The target was PhnB, a putative bacterial protein of the glyoxalase superfamily, represented by a sequence that may cover only one domain. Its binding site was a largely nonpolar stretch of β-strands with adjoining loops, which a 94-residue minibinder met with strands, loops and a helix. All structures and binding changes described here came from computation, and none was measured in the laboratory.

Target sequence: MAPHSASKRAFVYLPVDTPAEAKRIFYALAEDGEVQMPIQETVLSYRFGMLTDRYGKAWMVNCMKMPDA

Starting binder sequence: MLIVREVEIRRVRITDEYGSGEAVVTTDEGDYDVEVRIERSRPYELIVRVRDERGRERVRRYNLRGLPLNSPEMLRQEIKIISAIALAAMFIAQ

Modelled complex:
């Protein structure tokens, strides 16, 4: 096992209120950038994705399934 | 604003009844220990426990309708995502 194989990239957490907005924001930020995880449904999220924008800034875009109770 | 610097998976286990994992999440506000358990049968419960460096612990339970955990790699990826997201949800709205 390689000791330092994990990425050290810092991801800024970006909560978004709706799945449609999360998709739009994700694709806008990813333009000319790199996608680490395509925006998709996950266990806790209607939409979650990870990307690095064209300026090298890393984002995790998240639309939470269980809003604040 | 929360900045997640690293999610280090310590352990991942999958059985016919549940999937589980342990991770350490490194953030700009400190390190957090995260434990995740995903039940694979009714009621399809997800249990997330997060502990900060001071020993403060928060537990959240979610009732999910099935989950396509088809491989250890998919479970590992889900544990990473859950660890980061649950931490953010538990500490953003204080």
């Amino acid at each position: 096992m390689a000791p330092h194989s994990a990425s050290k990239r810092a991801f800024v957490y970006l909560p978004v209120d709706t799945p449609a907005e999360a998709k739009r924001i994700f694709y806008a930020l990813a333009e000319d950038g790199e996608v680490q995880m395509p925006i998709q449904e996950t266990v806790l999220s209607y939409r979650f994705g990870m990307l690095t924008d064209r300026y090298g800034k890393a984002w995790m875009v998240n639309c939470m399934k269980m809003p604040d109770a | 604003m929360l900045i997640v610097r690293e999610v280090e998976i310590r352990r991942v286990r999958i059985t016919d009844e549940y999937g589980s994992g342990e991770a350490v999440v490194t953030t700009d506000e400190g390190d957090y220990d995260v434990e995740v358990r995903i039940e694979r049968s009714r009621p399809y419960e997800l249990i997330v426990r997060v502990r900060d460096e001071r020993g403060r612990e928060r537990v959240r339970r979610y009732n999910l309708r099935g989950l396509p955990l088809n491989s250890p790699e998919m479970l590992r990826q889900e544990i990473k995502i859950i660890s980061a997201i649950a931490l953010a949800a538990m500490f953003i709205a204080q």

In the starting model, the binder's Leu2 and Val4 formed backbone hydrogen bonds with the target's Tyr13 and Phe11. The binder's helix lay across the target's Met37, Val43, Leu44, Phe48, Met60 and Met64. This design was the first baseline, the best so far, on which substitutions were made and against which they were judged.

In the first trial, the interaction made by the E6G/Y62E variant was predicted to lose strength against the baseline. The binder's Tyr62 had rested on the target's Leu44 and Met66, while its Glu6 only grazed the target's Lys8. The variant could not be placed reliably, so its contacts were unknown. A charge facing nonpolar side chains and a flexible glycine within a strand were both plausible liabilities.

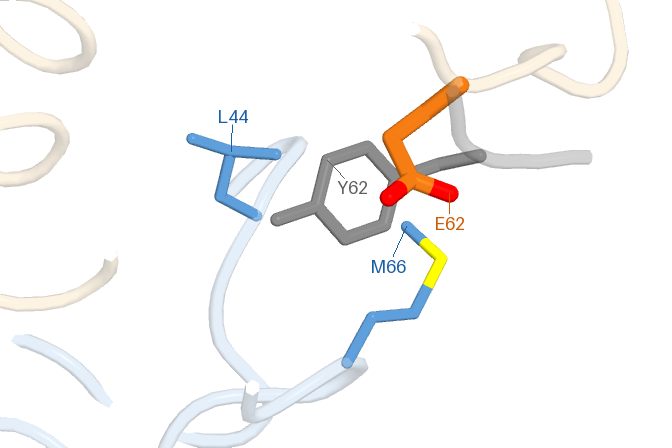
Y62E is shown near the target's Leu44 and Met66, with the old side chain gray, the new one orange and target residues blue. Only one of the repeated predictions is pictured each time, with dashes for its possible hydrogen bonds; the description keeps to bonds found in a majority of the models.

For R5M/I81Q, binding was expected to be weaker than the baseline's. The binder's Arg5 had made little contact, but its Ile81 had packed against the target's Met37 and Phe48. No dependable complex emerged, perhaps because glutamine brought a polar amide to a surface with little to hydrogen-bond to.

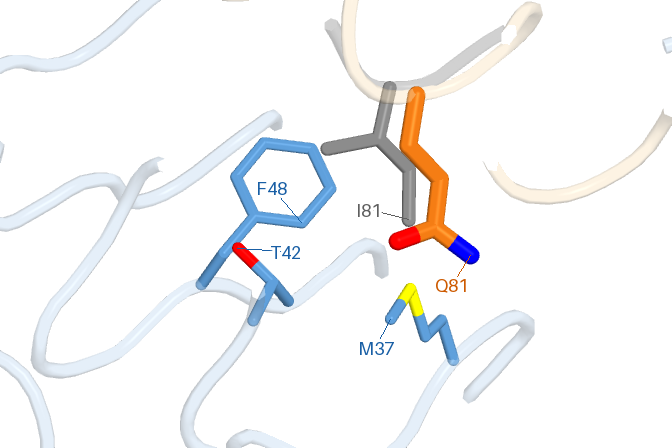
I81Q is shown with the target's Met37, Thr42 and Phe48.

V4I/Y62P rendered the binder less sticky in the prediction, and left its position uncertain. The binder's Val4 had paired with the backbone of the target's Phe11 and touched Met60. Isoleucine usually suits a strand, making proline the likelier culprit: it removed the ring of the binder's Tyr62 along with a backbone hydrogen-bond donor.

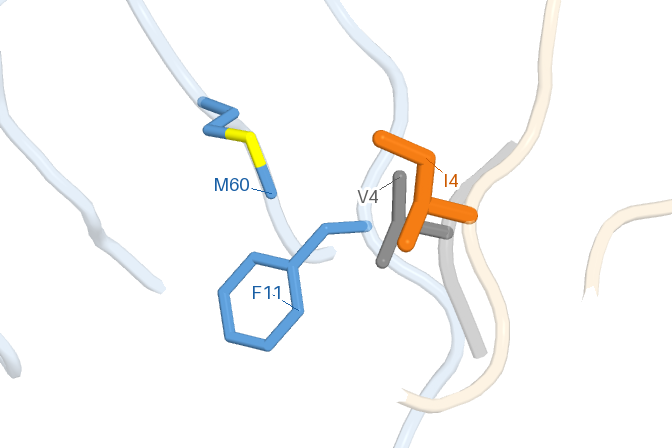
V4I is shown with the target's Phe11 and Met60.

Predicted target engagement was reduced by Y62M/I85L. The binder's Ile85 had sat among the target's Leu44, Phe48, Asn62 and Met64. Both replacements were nonpolar, yet the variant found no convincing placement, suggesting that shape mattered as well as hydrophobicity at one or both positions.

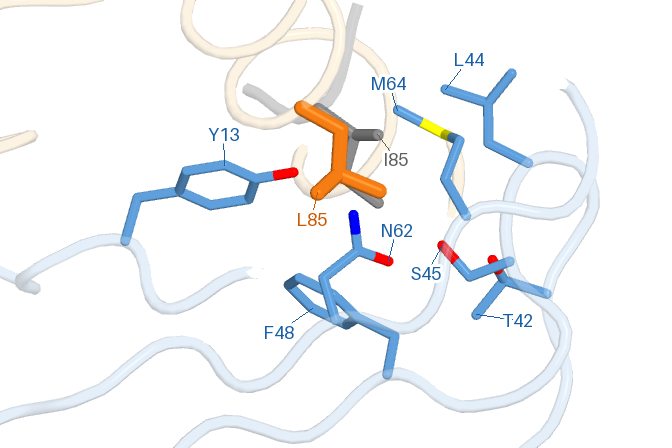
I85L is shown amid target residues including Leu44, Phe48, Asn62 and Met64.

With L2I/Y62F in place, the binder underperformed the baseline in the model, and its contacts could not be established. Its Leu2 had both packed on and hydrogen-bonded to the target's Tyr13. Isoleucine moved a branch closer to that paired backbone, while phenylalanine dropped only the tyrosine's hydroxyl. Either small change might have been responsible.

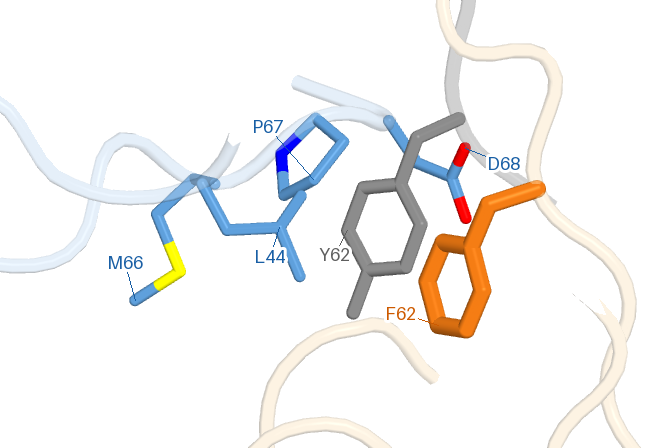
Y62F is shown with the target's Leu44, Met66, Pro67 and Asp68.

Computed binding suffered with Y62F/I81M, which also lacked a trustworthy bound arrangement. Flexible methionine may have fitted the target's Met37 and Phe48 less snugly than isoleucine had. However, Y62F was shared with the preceding trial and could have accounted for both results. The starting design remained the baseline.

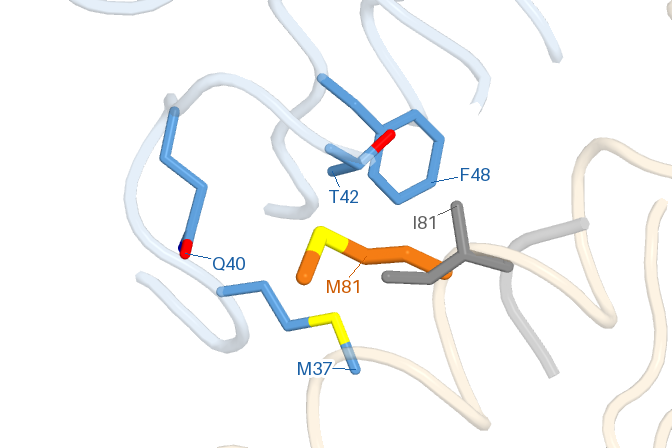
I81M is shown with the target's Met37, Gln40, Thr42 and Phe48.

The interaction made by E6D/I85V was predicted to gain greatly in strength. The binder's new Asp6 hydrogen-bonded to the backbone of the target's Ser5, where glutamate had merely brushed Lys8. The binder's Val85 kept contact with the target's Leu44, Phe48, Asn62 and Met64 despite being one carbon smaller. The added bond or an easier seating of the helix could have explained the gain, and both substitutions entered the baseline.

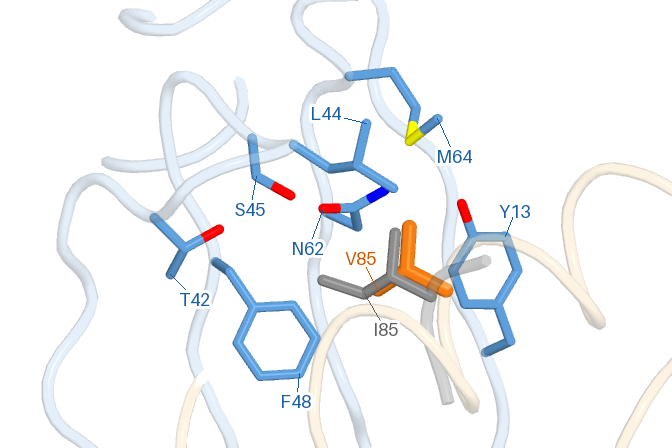
I85V is shown amid target residues including Leu44, Phe48, Asn62 and Met64.

For G66S/I92E, binding was expected to be stronger than the baseline's. Binder position 66 had no lasting contact before or after, and Glu92 lay against the target's Tyr13 and Pro15 as isoleucine had, presumably through its methylene groups. Elsewhere, the binder's Arg60 gained a salt bridge to the target's Asp68, and its Asp6 packed on the target's Lys8. The benefit may therefore have been indirect. This pair was carried forward.

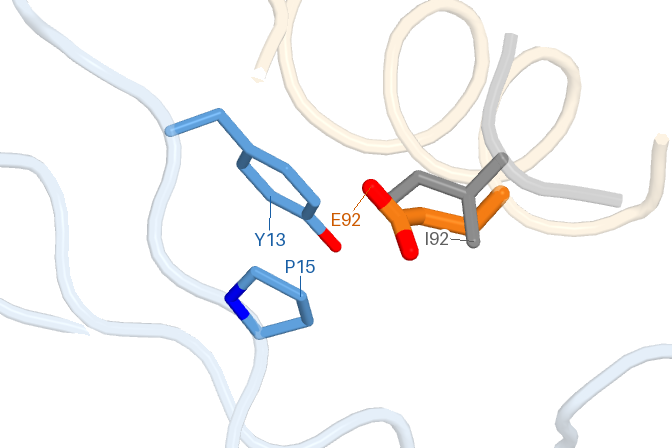
I92E is shown with the target's Tyr13 and Pro15.

R60K/I81G made the binder far less sticky in the prediction, with no reliable complex to inspect. Lysine kept the charge of the binder's Arg60 but lost the guanidinium group that had paired with the target's Asp68. Glycine removed the side chain covering the target's Met37, Thr42 and Phe48, probably leaving a gap and loosening the binder's helix.

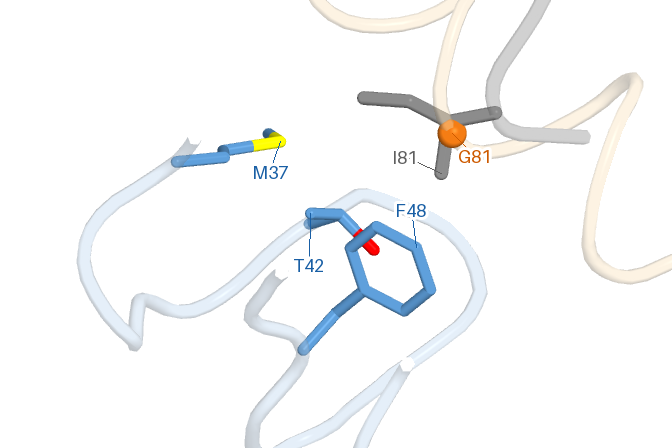
I81G is shown with the target's Met37, Thr42 and Phe48.

Modelled engagement was sharply reduced by Y62L/I82Y. The binder's Tyr62 had by then spanned the target's Leu44, Met64 and Met66, and its Ile82 had packed on the target's Val43 and Leu44. The variant's placement was unresolved, but losing a ring at one position and adding one at the other may have spoiled the fit around Leu44.

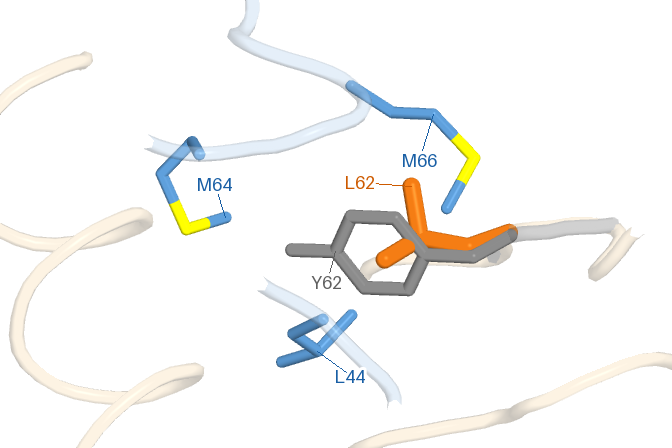
Y62L is shown with the target's Leu44, Met64 and Met66, the variant being laid onto the earlier design's pose.

With L46I/F91L in place, the binder was predicted to outperform the baseline. Its Ile46 reached the target's Val43 as well as Leu44, where leucine had reached only the latter, while position 91 stayed out of steady contact. The binder's Arg60 lost its salt bridge to the target's Asp68, but its Arg61 and Asn63 gained hydrogen bonds to that residue, the former backbone to backbone. The binder's Tyr62 also picked up the target's Pro67. Closer pairing along this segment plausibly helped, and the variant became the baseline.

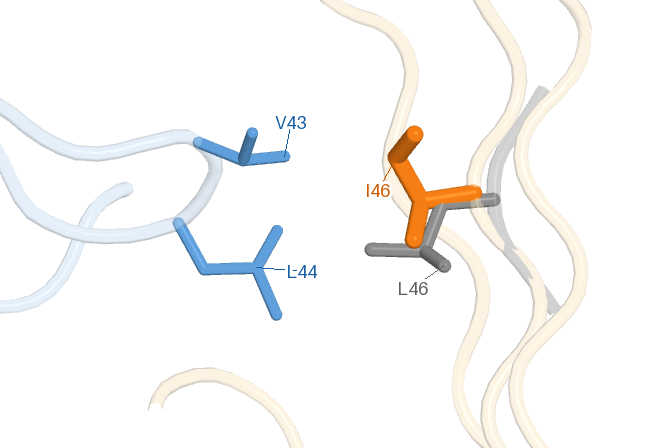
L46I is shown with the target's Val43 and Leu44.

Computed binding suffered heavily with A86K/A88T. The binder's Ala86 had lightly touched the target's Leu44 and Met64, and its Ala88 had packed on the target's Tyr13. With no credible placement the cause stayed open: lysine put a charge near nonpolar residues, and threonine added a branch that is unfavorable in helices and may have crowded the tyrosine.

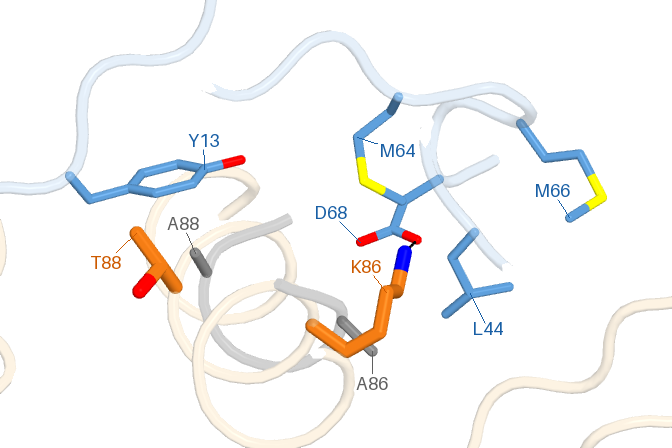
A86K and A88T are shown with target residues including Tyr13, Leu44 and Met64.

The interaction made by D28N/A93S was predicted to keep about the baseline's strength. Neither binder position held a steady contact before or after, which fitted their tolerance of mild changes. The binder's Leu2 regained packing on the target's Tyr13, but the pair was not retained.

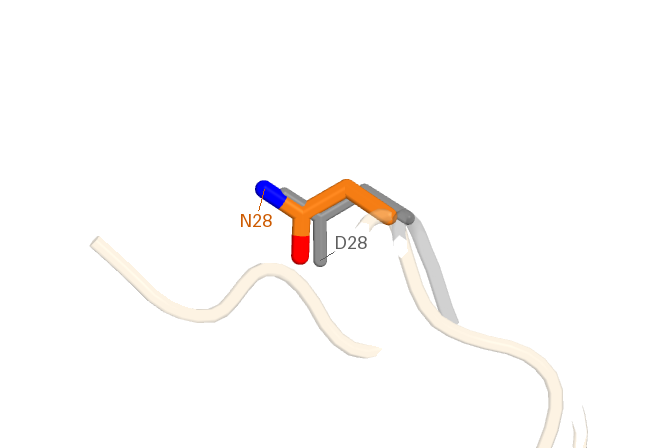
D28N is shown with no target residue close enough to be drawn.

For T26S/A89H, binding was expected to be on par with the baseline's. Binder position 26 remained out of contact. The binder's His89 kept alanine's contact with the target's Met64 and extended to Pro67, while its Val85 recovered a lapsed contact with the target's Leu44. There appeared to be room for a ring but no clear reward, and the baseline stood.

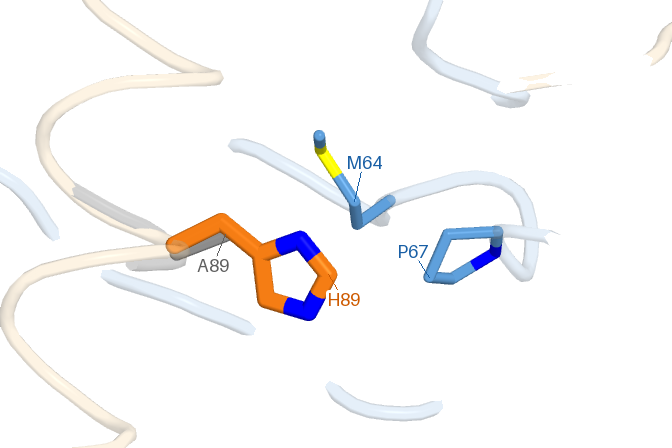
A89H is shown with the target's Met64 and Pro67.

N63Y/A86H left the binder about as sticky as the baseline in the prediction. Its Tyr63 packed on the target's Ala69, giving up asparagine's hydrogen bond to Asp68, and the backbone bond from the binder's Arg61 also disappeared. The new packing may have compensated. The binder's His86 only skimmed the target's Leu44 and Met64, as alanine had, so bulk alone seemed tolerable there. Neither substitution was kept.

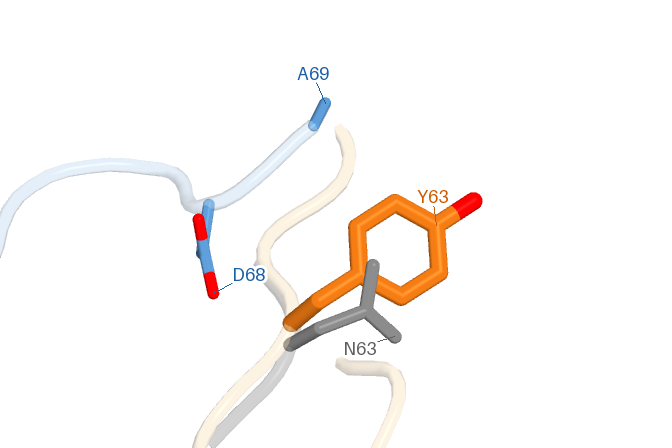
N63Y is shown with the target's Asp68 and Ala69.

Predicted engagement with Q77S/K80R was comparable to the baseline's, and the pair was set aside. The binder's Gln77 had packed on the target's Met1, and its Lys80 had just reached the target's Ala2. Neither replacement held a steady contact, suggesting that these touches on the target's N-terminus contributed little.

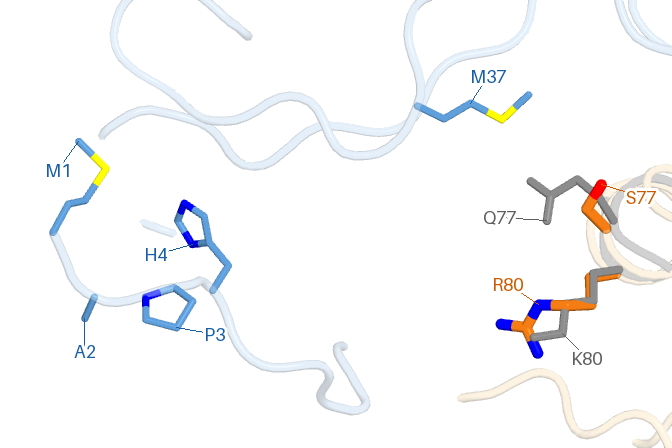
Q77S and K80R are shown with the target's Met1, Ala2, Pro3, His4 and Met37.

With R61E/L64F in place, the binder underperformed the baseline in the model. Its Phe64 lay on the target's Leu44 and Lys65, whereas leucine had covered Val43. The binder's positions 61 and 63 lost their hydrogen bonds to the target's Asp68, and its Tyr62 lost the target's Met66 and Pro67, despite some added packing elsewhere. Repulsion between glutamate and Asp68, or displacement by the larger ring, may have peeled this segment away. The pair was dropped.

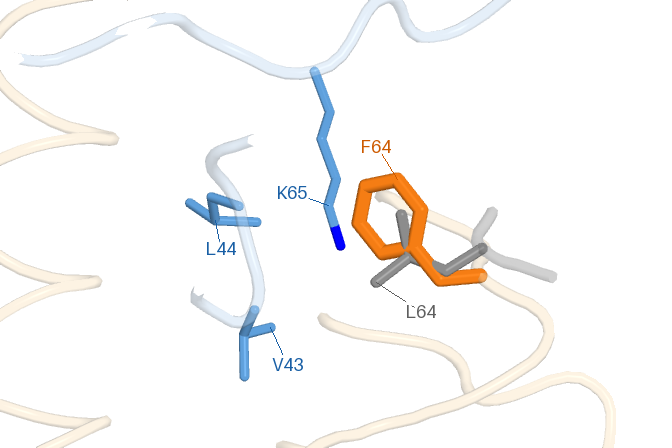
L64F is shown with the target's Val43, Leu44 and Lys65.

The best design overall was thus the baseline carrying E6D/L46I/G66S/I85V/F91L/I92E. It was predicted to bind far better than the starting design, with a confidently modelled interface.

Final binder sequence: MLIVRDVEIRRVRITDEYGSGEAVVTTDEGDYDVEVRIERSRPYEIIVRVRDERGRERVRRYNLRSLPLNSPEMLRQEIKIISAVALAAMLEAQ

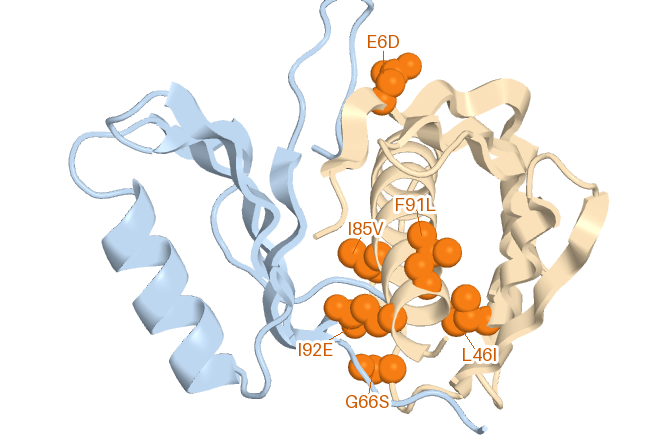
The final complex is shown with the target pale blue, the binder pale orange and the side chains that differ from the start as orange spheres.

The predictions favored a binder that combined backbone pairing with closely fitted nonpolar side chains, although paired substitutions left individual contributions uncertain. Binder positions 2 and 4 paired with the target's Tyr13 and Phe11, and Arg61 and Asn63 held the target's Asp68. The binder's aliphatic Ile46, Leu64, Leu67 and Ile82 gathered around the target's Val43 and Leu44, with its Glu78 bonding to the Val43 backbone. Along the binder's helix, the favored residues were branched Ile81 and compact Val85 over the target's Phe48, and small Ala88 against the target's Tyr13. Binder position 62 appeared best left as tyrosine, spanning the target's Leu44, Met64, Met66 and Pro67, since every variant replacing it fared worse. The predictions also argued for caution with any replacement of the binder's Ile81, added bulk at positions 64, 82 and 88, lysine at 86, and an acidic residue at 61 facing the target's Asp68.